User: The target is a cyanobacterial cyclic nucleotide-binding domain-containing protein: MLEPSDVIDLFFNHLKIQEFKAGEVIFKAADKGDKMFALMKGEVELWLNNKVVETIHEHDVFGEGALVQLDHSRVTTAIAKTDCQIAELNKERFLFLLQETPLFALEIVRSLSSRLRKVKQKSSI

The starting design is a 67-residue minibinder: MKSVEELLEIVQTANAEEAADIFMELVDRADETDDLEEKYKLYLAEIYVLAKIVYLLRIERERRRRQ

Here is the predicted structure of the unmutated complex.
């Protein structure tokens, strides 16, 4: 059985971890992208039209690019709310995490379920 | 651009890589809208497609182990 430190090392060796300080811009509106990110530590705000439209919490995923096929610029700006560690995910890394760390999928489902409840509450109010 | 319904139809016969492309597209769309009804629909689709990806990866691993 692998030691926990061996699993962590393998995990980080397959991830491109970037660090951001609170207040730093992770990507801006009008940037083009084709990646997804996993928030490993901290919180991130997504801004649209000078309004926060989403707060990303630890273990959530969020996208860099929108409508890449249509060559549209990304319309949101991602700003670190706290100090953050962010993993860059392409398709291969995303599938690798799902295969090697089944709890990754469970955490995404928990995050999405929480977001669903928040949207439902806002619509009802 | 394909509707969420069209994407979910494609997922029914997709392999894991194709489903992952669709999942990433859904994540992007959900991040880029401030329409709450649209967000809700997109989050449900993300959950569905994610479950499909996990299933596809499992059956693919099982097939390889039986060869």

Where does it sit?

Model: Its second and third helices lie against a largely nonpolar target surface that includes Met36, Phe94, Leu98, Leu112 and Leu116. The binder loop between them reaches toward the target's Ala66 and Val75. Every structure and binding effect here is computed, not measured.

User: The starting design is the parent, our running best. Its Ile53 touches the target's Leu98. With Ile53→Val, would the complex be more or less stable?

Model: Much less stable, by prediction, and the candidate has no reliable placement on the target. Valine is one carbon shorter and may not reach Leu98, though one contact hardly explains so large a drop.

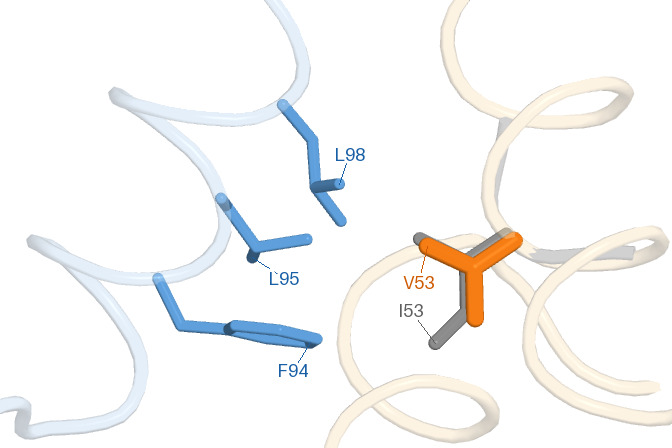
Ile53→Val overlaid on the parent's pose, with the old side chain gray, the new one orange, and target Phe94, Leu95 and Leu98 blue. Only one of the repeated predictions is pictured each time, with dashes for its possible hydrogen bonds; the text goes by what most predictions agree on, which may be fewer bonds.

User: Binder Asp31 touches the target's Leu46 and hydrogen-bonds to its Gly63 backbone. Say what Asp31→Val does to the interaction.

Model: It is predicted to loosen it sharply, leaving the binding geometry uncertain. Valine's side chain cannot hydrogen-bond, so the lost link to Gly63 is a plausible cause.

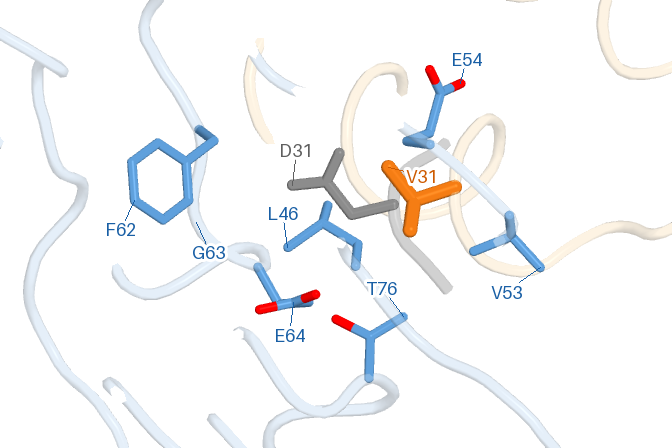
Asp31→Val near target Leu46, Phe62 and Gly63.

User: Binder Phe23 rests against the target's Met36 and Phe94. I only have budget for variants that improve binding. Does Phe23→His qualify?

Model: It doesn't; predicted binding falls steeply, and no trustworthy arrangement emerges. Histidine keeps a ring, but a smaller, polar one, which probably suits these greasy neighbours poorly.

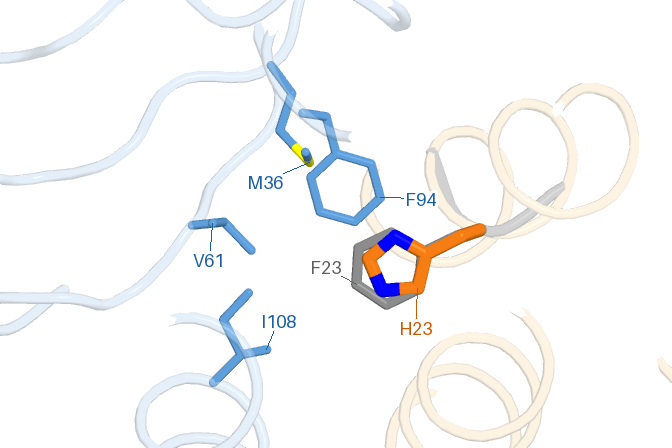
Phe23→His on the parent's pose, with target Met36 and Phe94.

User: Binder Leu50 nestles among the target's Leu98, Ala105 and Ile108. Does Leu50→Gln reduce the binder's hold?

Model: Yes, the modelled hold is greatly reduced, and where the binder sits becomes unclear. Glutamine's amide would likely give up water here without finding hydrogen-bond partners.

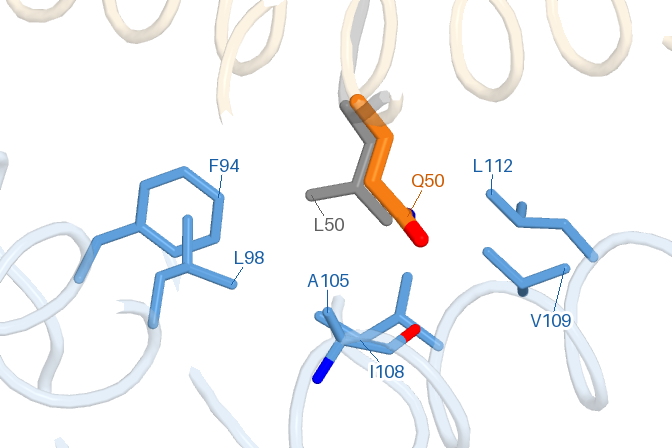
Leu50→Gln on the parent's pose, with target Leu98, Ala105 and Ile108.

User: Binder Tyr43 hydrogen-bonds to the target's Glu54 and lies against Leu112, Arg115, Leu116 and Val119. Summarise the binding consequence of Tyr43→Trp.

Model: Greatly reduced predicted binding, without a dependable model of the complex. Tryptophan lacks the hydroxyl that reaches Glu54, and its wider ring may crowd the target helix.

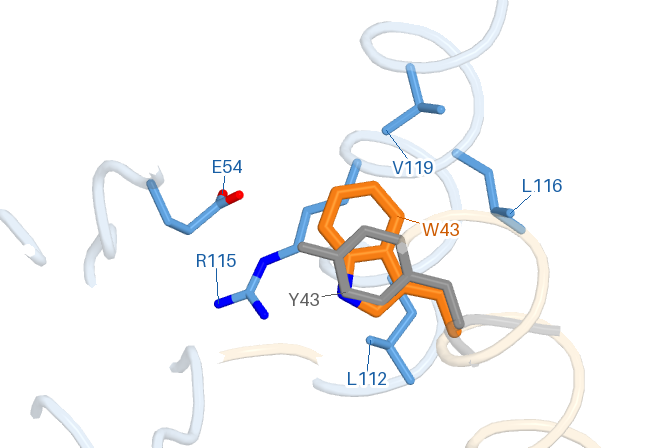
Tyr43→Trp on the parent's pose, with target Glu54, Leu112, Arg115, Leu116 and Val119.

User: Binder Ala20 meets the target's Lys91, Phe94 and Leu95. Would Ala20→Val make the complex more or less stable?

Model: Far less stable in the prediction, which cannot place the binder with any certainty. The space may fit little more than a methyl group, and valine also favors helices less than alanine does.

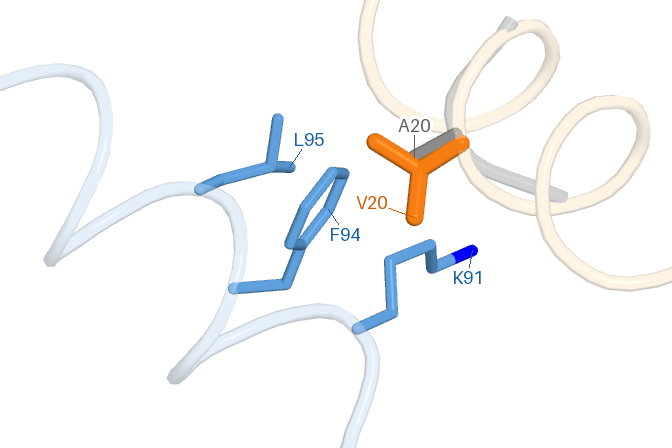
Ala20→Val on the parent's pose, with target Lys91, Phe94 and Leu95.

User: Back to binder Phe23, beside the target's Met36 and Phe94. What does Phe23→Leu do to the interaction?

Model: It loosens it severely, according to the prediction, and the docking is doubtful. Leucine is nonpolar, so polarity alone cannot explain both this and histidine. The size and flat face of the phenyl ring probably matter.

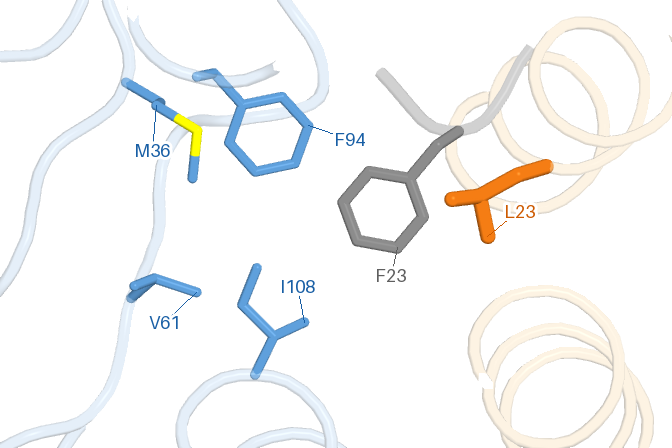
Phe23→Leu near target Met36 and Phe94.

User: Glu32, in the binder's loop, touches the target's Ala66 and Val75 and hydrogen-bonds to the Ala66 backbone. Does Glu32→Asn qualify as an improvement?

Model: It qualifies; predicted binding rises greatly. Asn32 lets go of Ala66, keeps Val75, and hydrogen-bonds to both the backbone and side chain of the target's Thr76. A shorter, neutral amide that both donates and accepts hydrogen bonds seems well matched to this loop. This candidate becomes the parent.

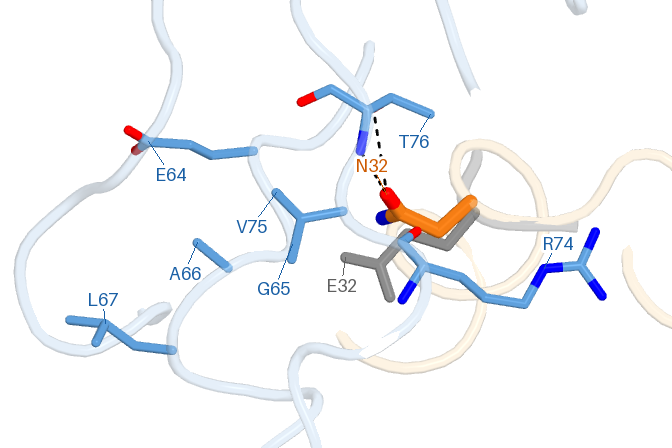
Glu32→Asn near target Ala66, Val75 and Thr76.

User: In this parent, binder Leu36 touches the target's Lys122 and Ser123. Does Leu36→Met weaken the hold?

Model: No, the computed hold is about the same. The methionine keeps target Ser123 and trades Lys122 for Val119, apparently an even exchange between similarly sized nonpolar residues. The parent keeps leucine.

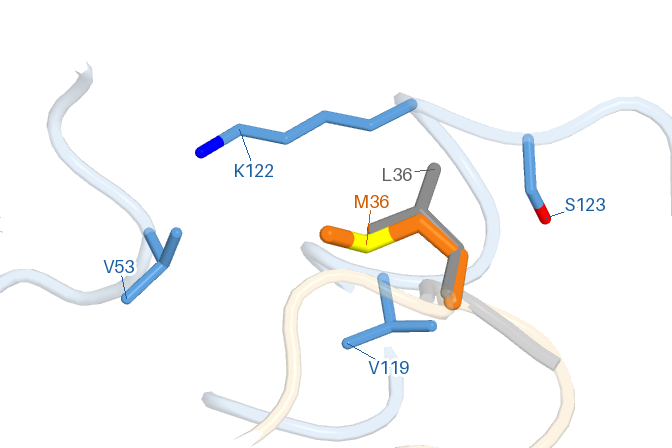
Leu36→Met near target Val119, Lys122 and Ser123.

User: Binder Asp28 touches the target's Gly65 and hydrogen-bonds to its backbone. Summarise the effect of Asp28→Ser.

Model: Enhanced predicted binding. Ser28 bonds to the backbone of target Glu64 instead, and elsewhere binder Glu38 gains a salt bridge with target Arg74. A small hydroxyl may fit this loop better while removing negative charge near Glu64. The parent now carries Asn32 and Ser28.

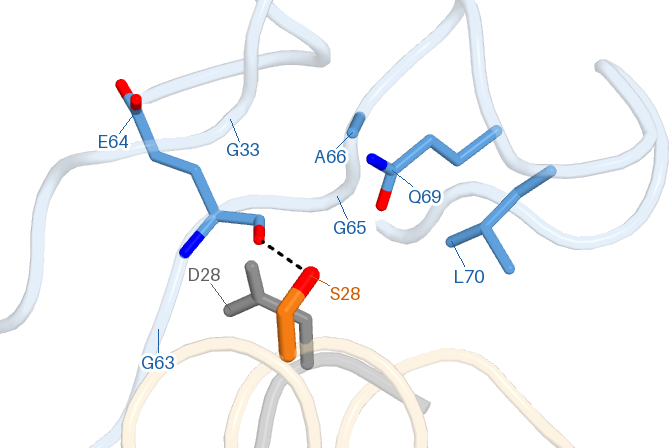
Asp28→Ser near target Glu64, Gly65 and Ala66.

User: Binder Asp34 touches the target's Leu48. With Asp34→Phe, is the complex more or less stable?

Model: About equally stable, as modelled. The ring reaches target Leu48, Val53 and Thr76, and binder Tyr43 gains a hydrogen bond to target Arg115. However, the Glu38 bridge to Arg74 disappears, and binder Asp31 comes near the like-charged target Glu54. Gains and losses may cancel, and the parent stays.

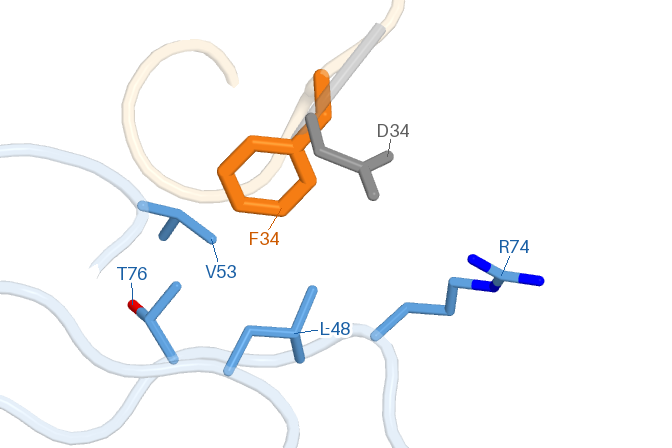
Asp34→Phe near target Leu48, Val53 and Thr76.

User: Binder Met24 contacts the target's Met36, Asn90 and Lys91. Say what Met24→Phe does.

Model: It loosens the predicted interaction. The ring keeps those neighbours and adds target Leu67 and Phe94, while binder Asn32 gains a bond to the target's Val75 backbone and Ile53 meets target Leu98. Yet Ser28's hydrogen bond and Glu38's salt bridge are both lost. The rigid ring may nudge the binder out of its polar pairings, so the edit is dropped.

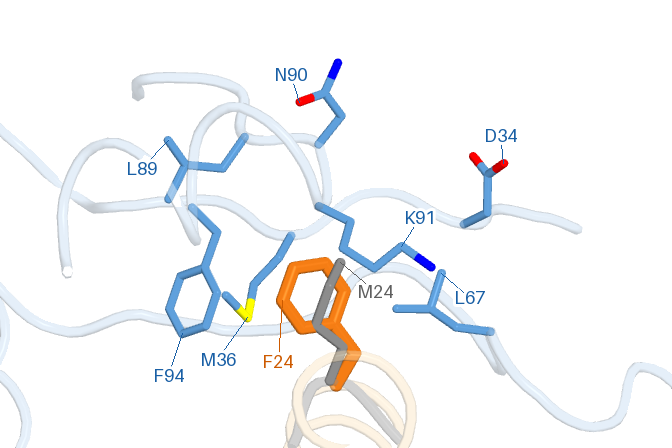
Met24→Phe near target Met36, Leu67, Asn90, Lys91 and Phe94.

User: Binder Val27 sits against the target's Met36 and Phe62. Does Val27→Ala earn a place in my budget?

Model: It doesn't; computed binding goes far down. Ala27 touches only target Glu64. Binder Met24 picks up target Leu67 and Phe94, but binder Ala20, Asp21 and Phe23 lose touch with target Phe94, Lys91 and Met36 respectively, and Asp31 nears the like-charged Glu54. Valine's bulk probably keeps this helix properly seated.

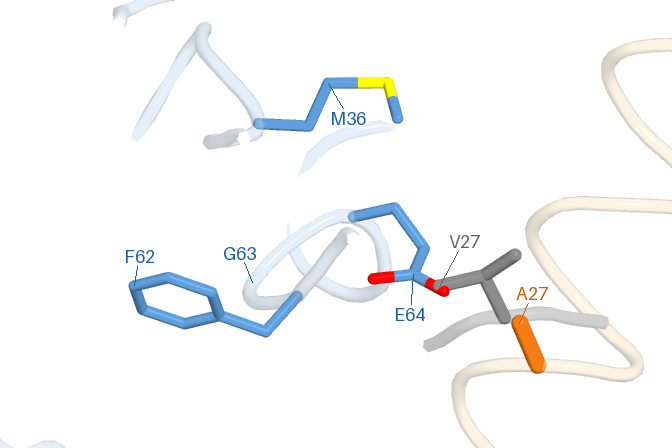
Val27→Ala near target Met36, Phe62 and Glu64.

User: Binder Phe23 still lies against the target's Met36 and Phe94. Does Phe23→Gln reduce the hold?

Model: Yes, the predicted hold is much reduced. Gln23 finds no lasting contact with the target, the binder shifts, and the salt bridges from its Asp31 and Glu38 to target Arg115 and Arg74 vanish. This again suggests that the phenyl ring anchors the helix.

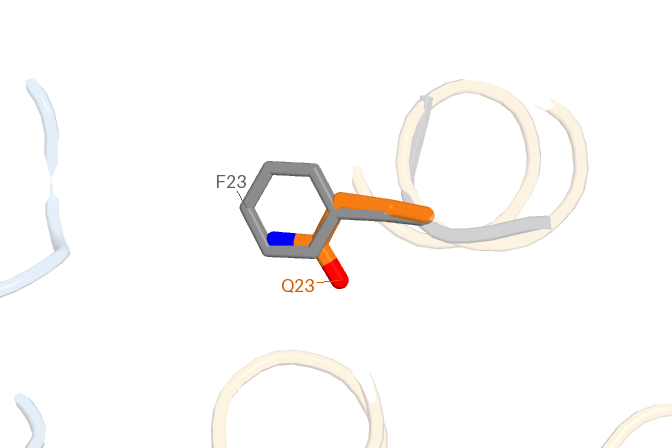
Phe23→Gln with the parent overlaid on the new pose, where no target residue is near enough to draw.

User: Binder Glu46 touches the target's Leu112. Summarise the consequence of Glu46→Phe.

Model: Strongly reduced predicted binding, with no credible docking. A ring beside leucine looks reasonable, so the contact doesn't explain this. Phenylalanine may simply be too bulky here.

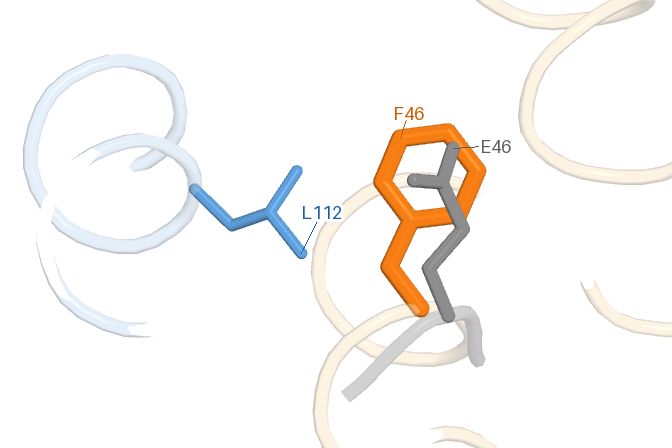
Glu46→Phe beside target Leu112.

User: Binder Ala20 still adjoins the target's Lys91, Phe94 and Leu95. Would Ala20→Glu give a more or less stable complex?

Model: A much less stable one is predicted, and its arrangement is unresolved. Glutamate could in principle pair with Lys91, but it would bring charge beside nonpolar residues. Taken with valine, the simplest inference is a lack of room.

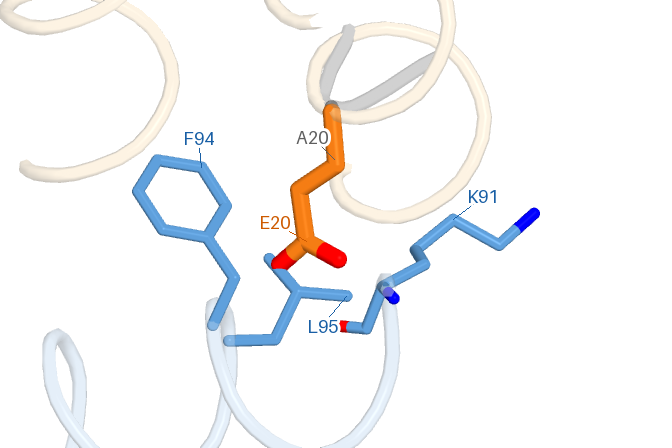
Ala20→Glu on the parent's pose, with target Lys91, Phe94 and Leu95.

User: With Asn32 and Ser28 in the parent, binder Phe23 has the same target neighbours, Met36 and Phe94. What does Phe23→His do now?

Model: It again loosens the predicted interaction drastically, leaving the binder's position in doubt. The gains elsewhere apparently cannot make up for losing the large nonpolar ring.

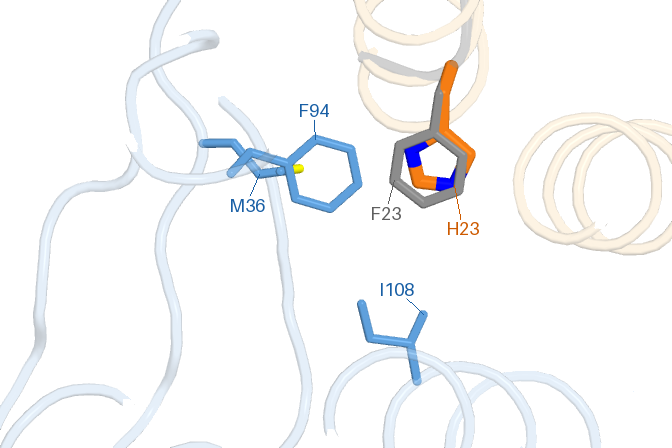
Phe23→His on the parent's pose, with target Met36, Phe94 and Ile108.

User: Which design comes out best overall?

Model: The one carrying Glu32→Asn and Asp28→Ser. It is predicted to bind far better than the start, and its interface is modelled with confidence. Its sequence is: MKSVEELLEIVQTANAEEAADIFMELVSRADNTDDLEEKYKLYLAEIYVLAKIVYLLRIERERRRRQ

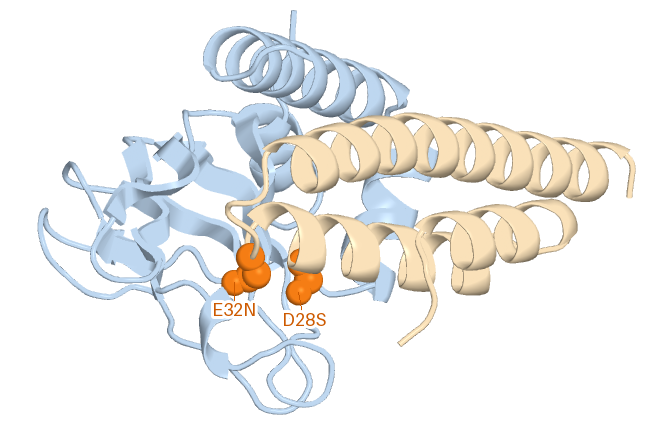
The whole final complex, with the target pale blue, the binder pale orange and the changed side chains as orange spheres.

User: What does this target want from a binder?

Model: The predictions favor closely fitted nonpolar side chains on both helices. On the second, that means tiny Ala20 against target Phe94 and Leu95, aromatic Phe23 against Met36 and Phe94, flexible Met24, and Val27 against Met36 and Phe62. On the third, it means Leu50 against target Leu98, Ala105 and Ile108, and Tyr43 lying along the target helix while bonding to Glu54. Keeping binder Glu46 and Ile53 is also favored, for less clear reasons; Ile53 no longer touches the target in the final model.

Along the target's loops, the predictions favor short polar side chains: Ser28 for the Glu64 backbone, Asp31 for the Gly63 backbone and Arg115, and Asn32 for Thr76. Binder positions 34 and 36 each tolerate the substitution tried, without gain.

They argue against extra bulk at binder positions 20, 24, 43 and 46, smaller side chains at 23, 27 and 53, polar groups at 23 and 50, and giving up the hydrogen bond at 31.